Swaps in a minibinder against a MazG catalytic core domain

The target is the NTP pyrophosphohydrolase MazG putative catalytic core domain-containing protein from Chloroflexota.

Target sequence: MEFQKMVHRAMDLRKKYDLKETELYGSSSTASQLAEGFASDVSNLIKFMQAEHGQRDIANSTDRIESQLAHCLWSVITISQMRGIDLERAFMESMDRLETHMMEADE

Starting binder sequence: MSLFELLKKIKENPAETDASDLKELKEFIEEPPSGFHQRPILSVLDSIVNFLSTNDVSPDFKKEHIEFFKEIAENENAYDAISKRAQSAVNYLE

Structure prediction before any mutation:
């Protein structure tokens, strides 16, 4: 329930962005283009974490980490929905598979 | 003015872009709101470079835009892709 509310919210916002992007340059983002934005969000997350360790002088780096994580989640949600992926199921199955690999190594 | 309104203004009327427009865009780049996406900004930055490269503009107009790109290239708060694109613009236009 709560995850599906987040999905609904994310896709509502993506739809508004699609309209504005179409107005600006004639098309909306493809899943691949959103994946490129996701890569940039991850790169920025690393940059802001480096700032927390004093490796960079970036203003408001802690607040930027929170926003960057939210942007990463938005990217994952939108890409999954555009590809028709049931993200919740995919996540749970992936966690089960990783746990199985870990237990096999212990055996 | 909203970010998309500003971007549309600049893209549609690049010869009419003034210092106020560039300052406002720089402010969005430096402190992007939650949900701020780099692709619309990169598209307009590319449009600016294309305009400056394919049209005769005053030296002062070109210099003002080059200084704008330099400020963005040096901005550690901006998305890396935006800062790198701005540096590429400086290298190409200078």
């Amino acid at each position: 329930m709560e995850f599906q509310k987040m999905v609904h919210r994310a896709m509502d916002l993506r739809k508004k962005y699609d309209l504005k992007e179409t107005e600006l340059y004639g098309s909306s983002s493809t899943a691949s283009q959103l994946a490129e934005g996701f890569a940039s969000d991850v790169s920025n997350l690393i940059k802001f974490m480096q700032a927390e360790h004093g490796q960079r002088d970036i203003a408001n780096s802690t607040d930027r980490i929170e926003s960057q994580l939210a942007h990463c989640l938005w990217s994952v949600i939108t890409i999954s929905q555009m590809r028709g992926i049931d993200l919740e199921r995919a996540f749970m199955e992936s966690m089960d598979r990783l746990e199985t690999h870990m237990m096999e190594a212990d055996e | 003015m909203s970010l998309f309104e500003l971007l549309k203004k600049i893209k549609e009327n690049p010869a009419e872009t003034d210092a106020s427009d560039l300052k406002e865009l720089k402010e969005f780049i430096e402190e992007p709101p939650s949900g701020f996406h780099q692709r619309p900004i990169l598209s307009v930055l590319d449009s600016i470079v294309n305009f400056l490269s394919t049209n005769d503009v005053s030296p002062d107009f070109k210099k003002e835009h080059i200084e704008f790109f330099k400020e963005i290239a040096e901005n550690e708060n901006a998305y890396d892709a935006i800062s790198k694109r701005a540096q590429s613009a400086v290298n190409y236009l200078e």

All structures and binding changes described here were predicted by computation, and none was observed in an experiment.

1. With Leu7Pro, Gln38Thr and Glu76Gln, predicted affinity decreased. In the starting binder, Leu7 in helix 1 had rested against target Leu24, Gln38 in helix 3 had hydrogen-bonded to target Ser40, and the loop backbone at Glu76 had bonded to target Lys47. The mutant could not be placed reliably. Proline disrupts helices, making it a plausible culprit, but no swap was tested alone. The starting design remained the parent.

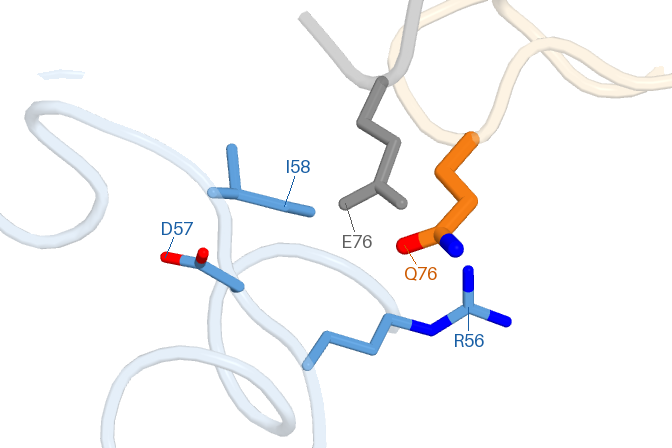
Glu76Gln near target Arg56, Asp57 and Ile58, with the old side chain gray, the new one orange and target residues blue. The close-ups each come from a single predicted structure, whose polar contacts are dashed; only those that persist from model to model count as bonds in the text.

2. Phe36Gln, in helix 3, sent computed binding sharply up. The phenylalanine had only grazed target Tyr17, whereas glutamine hydrogen-bonded to target Arg14 and Thr78 and lay against Leu34 and Trp74. Its slim stem and polar tip seemed well matched to this partly greasy, partly polar site. Elsewhere, binder Glu31 and Glu76 gained salt bridges to target Arg64 and Arg56, respectively, and binder Pro40 met target Glu21. This mutant became the parent.

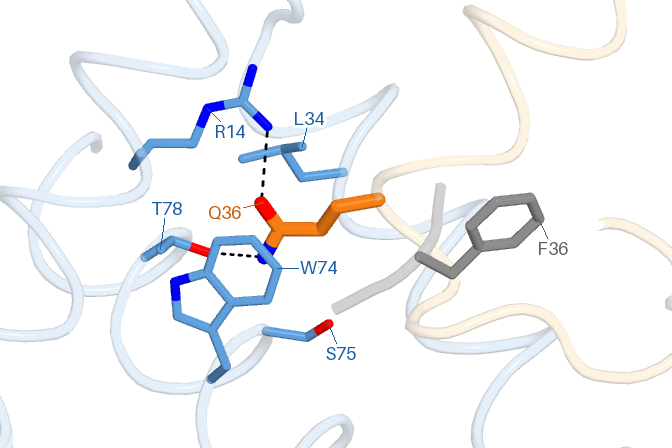
Phe36Gln with the old binder superimposed on the new pose, among target Arg14, Leu34, Trp74, Ser75 and Thr78.

3. The loop swap Asn77Pro was predicted to be harmless. Proline kept the backbone hydrogen bond to target Asn44 and added contact with target Arg64. Binder Arg39 gained a hydrogen bond to target Ser27, while binder Tyr79 lost one to target Gln68, so gains and losses may have cancelled. The parent was kept.

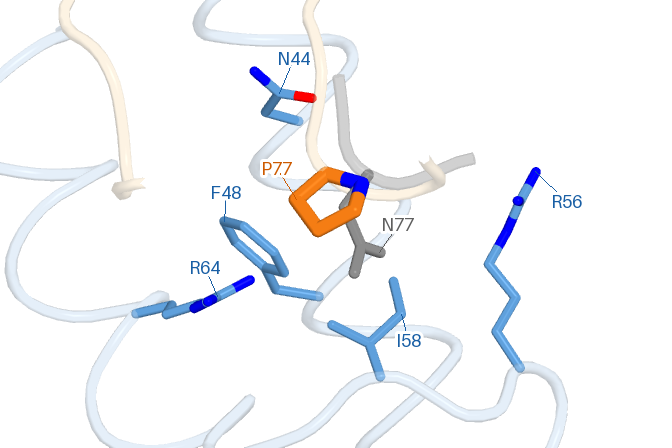
Asn77Pro beside target Asn44, Phe48, Arg56, Ile58 and Arg64.

4. Combining Phe4Tyr in helix 1 with Gln36Arg and Ser43Asp in helix 3 caused a large decrease in predicted affinity, and no dependable pose emerged. In the parent, Phe4 had lain against target Tyr17, Lys20 and Glu21, and Ser43 against target Tyr25. Arginine in place of Gln36 would bring positive charge toward target Arg14, and aspartate would put charge against an aromatic ring. Either could have hurt, and all the swaps were dropped.

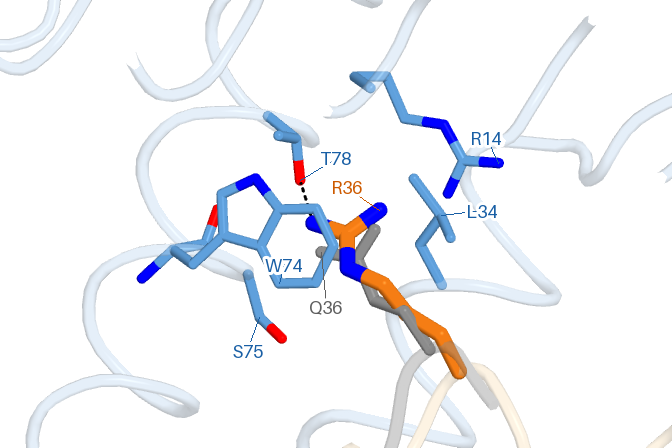
Gln36Arg with target Arg14, Leu34, Trp74, Ser75 and Thr78.

5. Computed binding held steady with Glu31Lys, in helix 2. The glutamate's salt bridge to target Arg64 gave way to a glancing contact, and the links from binder Glu76 to target Arg56 and binder Tyr79 to target Gln68 also vanished. That even a charge reversal was tolerated suggested these bonds contributed little, perhaps because water competes for them. The parent stayed.

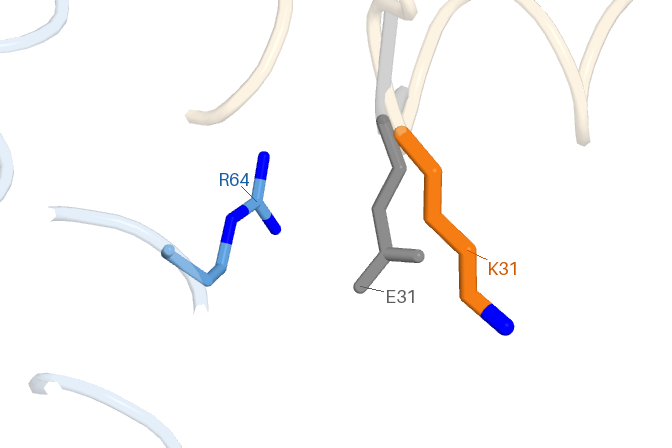
Glu31Lys next to target Arg64.

6. Glu31Ser and Glu76Asp together left predicted affinity about the same. Both binder positions gave up their salt bridges, but the backbone of Ser31 bonded to target Arg64, and that of Asp76 still held target Lys47. Binder Pro32 also settled against target Phe48. Main-chain bonds need no particular side chain, which may explain the tolerance. Neither swap was kept.

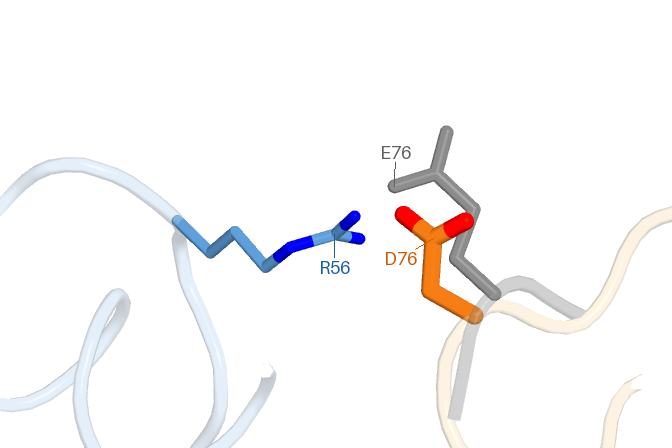
Glu76Asp near target Arg56.

7. The helix 3 pair Gln36Glu and Ser43Trp was predicted to be very harmful. Glutamate kept the contacts with target Leu34, Trp74 and Thr78 and formed a salt bridge with Arg14, while tryptophan lay against target Tyr25 as serine had. These contacts did not explain so large a loss. Partly burying a charge may have been costly, or the bulky ring may have shifted the helix, since binder Pro40 lost target Glu21. The parent was unchanged.

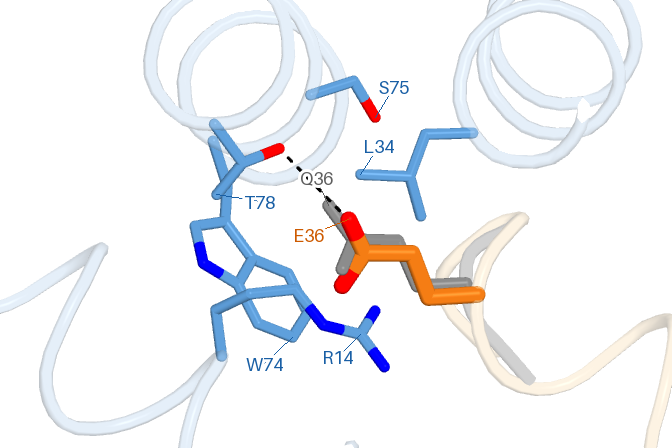
Gln36Glu among target Arg14, Leu34, Trp74, Ser75 and Thr78.

8. Computed binding went down with Leu7Ile in helix 1 and Ser34Met in the loop before helix 3. Isoleucine still touched target Leu24, but neighboring binder Lys11 lost both its packing and its hydrogen bond there. Serine had fitted against target His71 and Trp74, whereas methionine reached only His71. A branched residue might have disturbed helix 1, or a long one might have suited the loop poorly. Both were discarded.

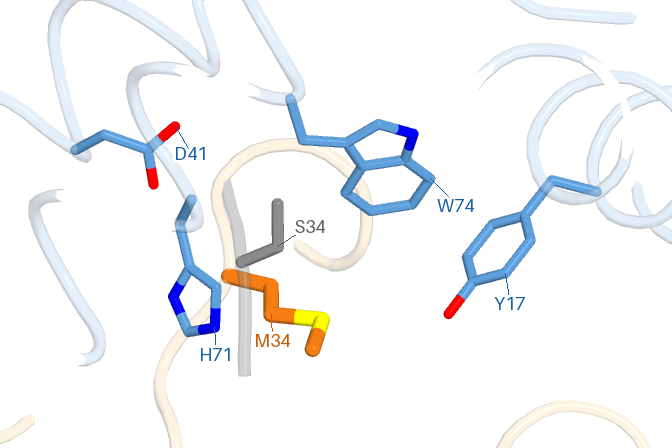
Ser34Met with target Tyr17, Asp41, His71 and Trp74.

9. Predicted affinity increased with Lys8Ile in helix 1 and Ser43Phe in helix 3. The parent's Lys8 had hardly reached target Glu23 and Leu24, but isoleucine packed against both. Phenylalanine kept serine's contact with target Tyr25 and extended to Leu24. Covering this hydrophobic patch from both helices probably outweighed the polar bonds lost, including that from binder Lys11 to the backbone of target Leu24. The swaps were carried forward together as the new parent, their separate shares unknown.

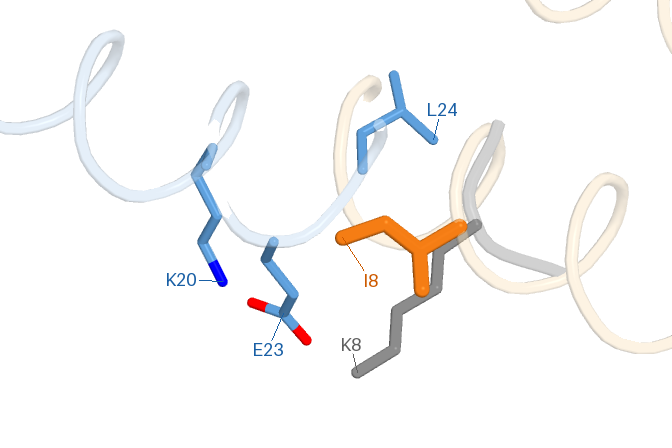
Lys8Ile against target Lys20, Glu23 and Leu24.

10. Phe43Met with the loop swap Ala78Thr lowered computed binding. Methionine stayed on target Tyr25 but no longer reached Leu24, while threonine preserved alanine's backbone bond to target Lys47. Thinner cover over Leu24 was a likely cause, although binder Glu12 also approached the like-charged target Glu23, and binder Glu76 lost its salt bridge. The parent was retained.

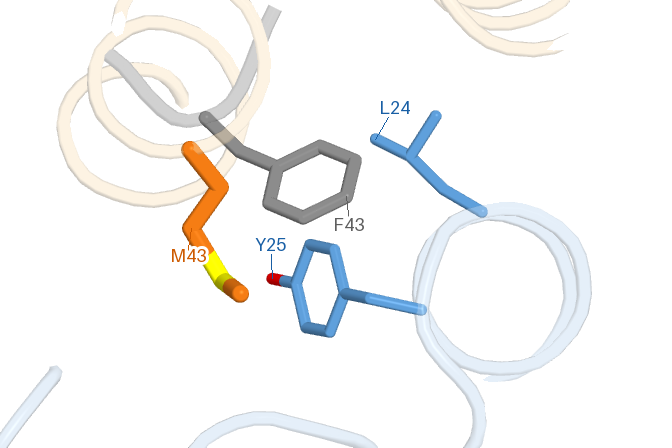
Phe43Met beside target Leu24 and Tyr25.

11. Phe4Trp and Gly35Ser brought a steep drop in predicted affinity. Tryptophan touched the same target residues as phenylalanine: Tyr17, Lys20 and Glu21. Serine, in helix 3, kept glycine's backbone bond to target Asp41 and added hydrogen bonds to Asp41 and the backbone of target Gly37. However, binder Ile8 came off target Leu24, and binder Pro40 off target Glu21. Extra bulk at either site may have pried the surfaces apart, and neither swap was kept.

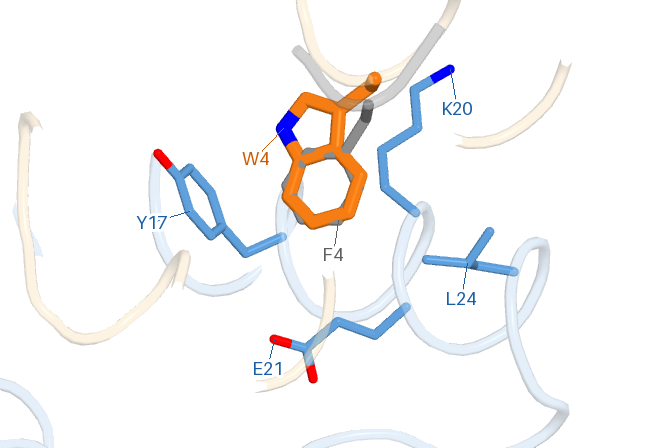
Phe4Trp with target Tyr17, Lys20, Glu21 and Leu24.

12. Pairing Phe4Tyr with Ala78Glu was predicted to be harmful. Tyrosine retained target Tyr17 and Lys20 but lost Glu21, and binder Ile8 again left target Leu24. In the loop, Glu78 made no lasting contact, and the backbone bonds from binder positions 76 and 78 to target Lys47 disappeared. Either disturbance could have accounted for the decline, so the parent stood.

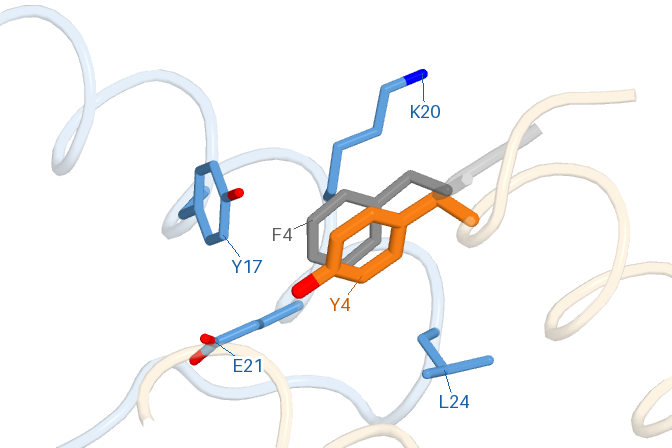
Phe4Tyr with target Tyr17, Lys20, Glu21 and Leu24.

13. Computed binding went far down with Gln36Val, Arg39Leu and Phe43Met, all in helix 3. The mutant had no trustworthy pose, so its contacts could not be read. Valine could not supply Gln36's hydrogen bonds to target Arg14 and Thr78. Nor could leucine supply the bond to target Tyr25 made by Arg39, which had also leaned on target Gln33. Removing these polar anchors along with the Phe43 ring plausibly unseated the helix. The swaps were dropped.

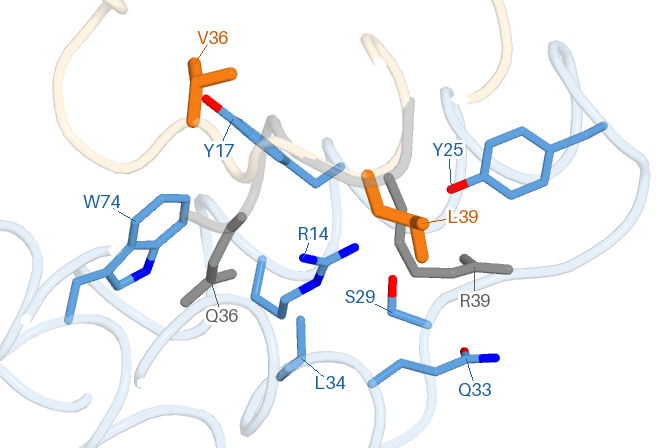
Gln36Val and Arg39Leu superimposed on the parent's pose, with target Arg14, Tyr17, Tyr25, Ser29, Gln33, Leu34 and Trp74.

14. Glu31Thr and the loop swap Tyr79Met made no real difference to predicted affinity. Threonine only brushed target Arg64, losing the backbone bond. Tyrosine had touched target Ser40, Asp41 and Asn44 and hydrogen-bonded to Asp41 and Gln68, yet methionine kept only Ser40. The tyrosine's network was apparently worth less than its extent suggested. The parent was not replaced.

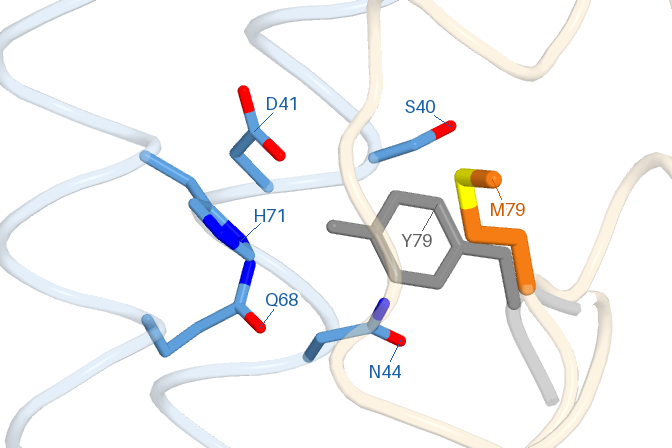
Tyr79Met near target Ser40, Asp41, Asn44, Gln68 and His71.

15. The combination of Phe4Met, Asn50Asp and Asn77Pro was predicted to be helpful. Flexible methionine covered target Tyr17, Lys20 and Glu21 as phenylalanine had, and position 50 in helix 3 had no stable target contact before or after. Proline kept the backbone bond to target Asn44 and added packing against target Phe48 and Arg64, although binder Leu7 left target Leu24. Proline alone had been neutral in an earlier parent, so the contacts did not settle where the gain arose. This mutant became the parent.

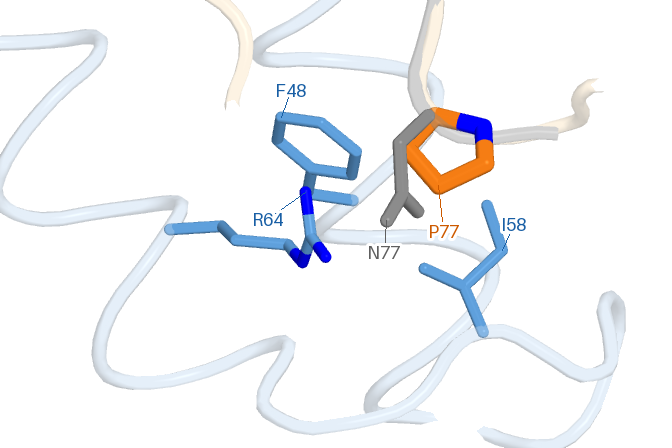
Asn77Pro against target Phe48, Ile58 and Arg64.

16. With Glu31Asp and Pro77Ala, computed binding was essentially unchanged. Aspartate kept the backbone bond to target Arg64. Alanine lost proline's contact with Arg64 but held target Asn44 and Phe48, and binder Tyr79 regained its bond to target Gln68. The proline ring therefore seemed dispensable. The parent was kept.

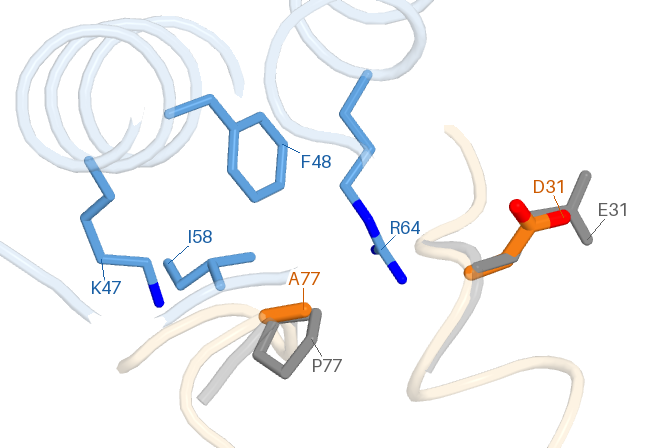
Pro77Ala and Glu31Asp with target Lys47, Phe48, Ile58 and Arg64.

The best design was mutant 15, carrying Phe4Met, Lys8Ile, Phe36Gln, Ser43Phe, Asn50Asp and Asn77Pro. Its modelled interface was confident, and its predicted affinity was far above that of the start.

Final binder sequence: MSLMELLIKIKENPAETDASDLKELKEFIEEPPSGQHQRPILFVLDSIVDFLSTNDVSPDFKKEHIEFFKEIAENEPAYDAISKRAQSAVNYLE

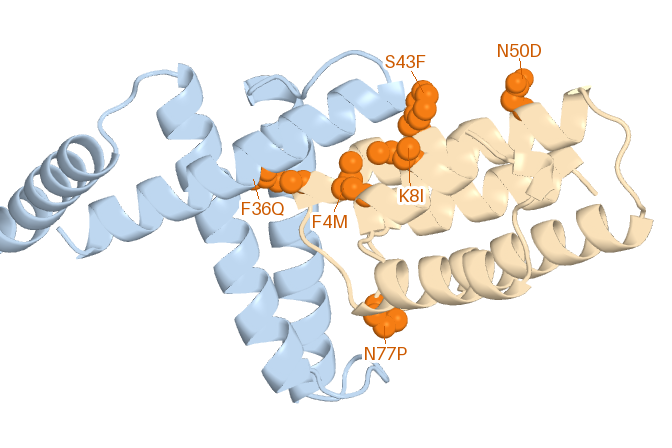
The final complex, with the target pale blue, the binder pale orange and side chains that differ from the start as orange spheres.

Above all, the predictions favored glutamine at binder position 36, a neutral hydrogen-bonding side chain reaching target Arg14 and Thr78 beside Leu34 and Trp74. They also favored hydrophobic cover over target Leu24 and Tyr25, supplied by binder Ile8 and Phe43, with Arg39 bonding to Tyr25. Methionine or phenylalanine at binder position 4 suited the surface around target Tyr17. The binder loop at 76 to 78 held target Asn44 and Lys47 largely through its backbone, and binder positions 31, 76, 77 and 79 tolerated other side chains.

The predictions disfavored mutants with a charged residue or valine at binder position 36, tyrosine or tryptophan at 4, larger residues at 34, 35 or 78, proline or isoleucine at 7, or aspartate, tryptophan or methionine at 43. Each of these came with other swaps, so they are cautions rather than individual verdicts. Extra salt bridges and hydrogen bonds did not by themselves ensure better computed binding.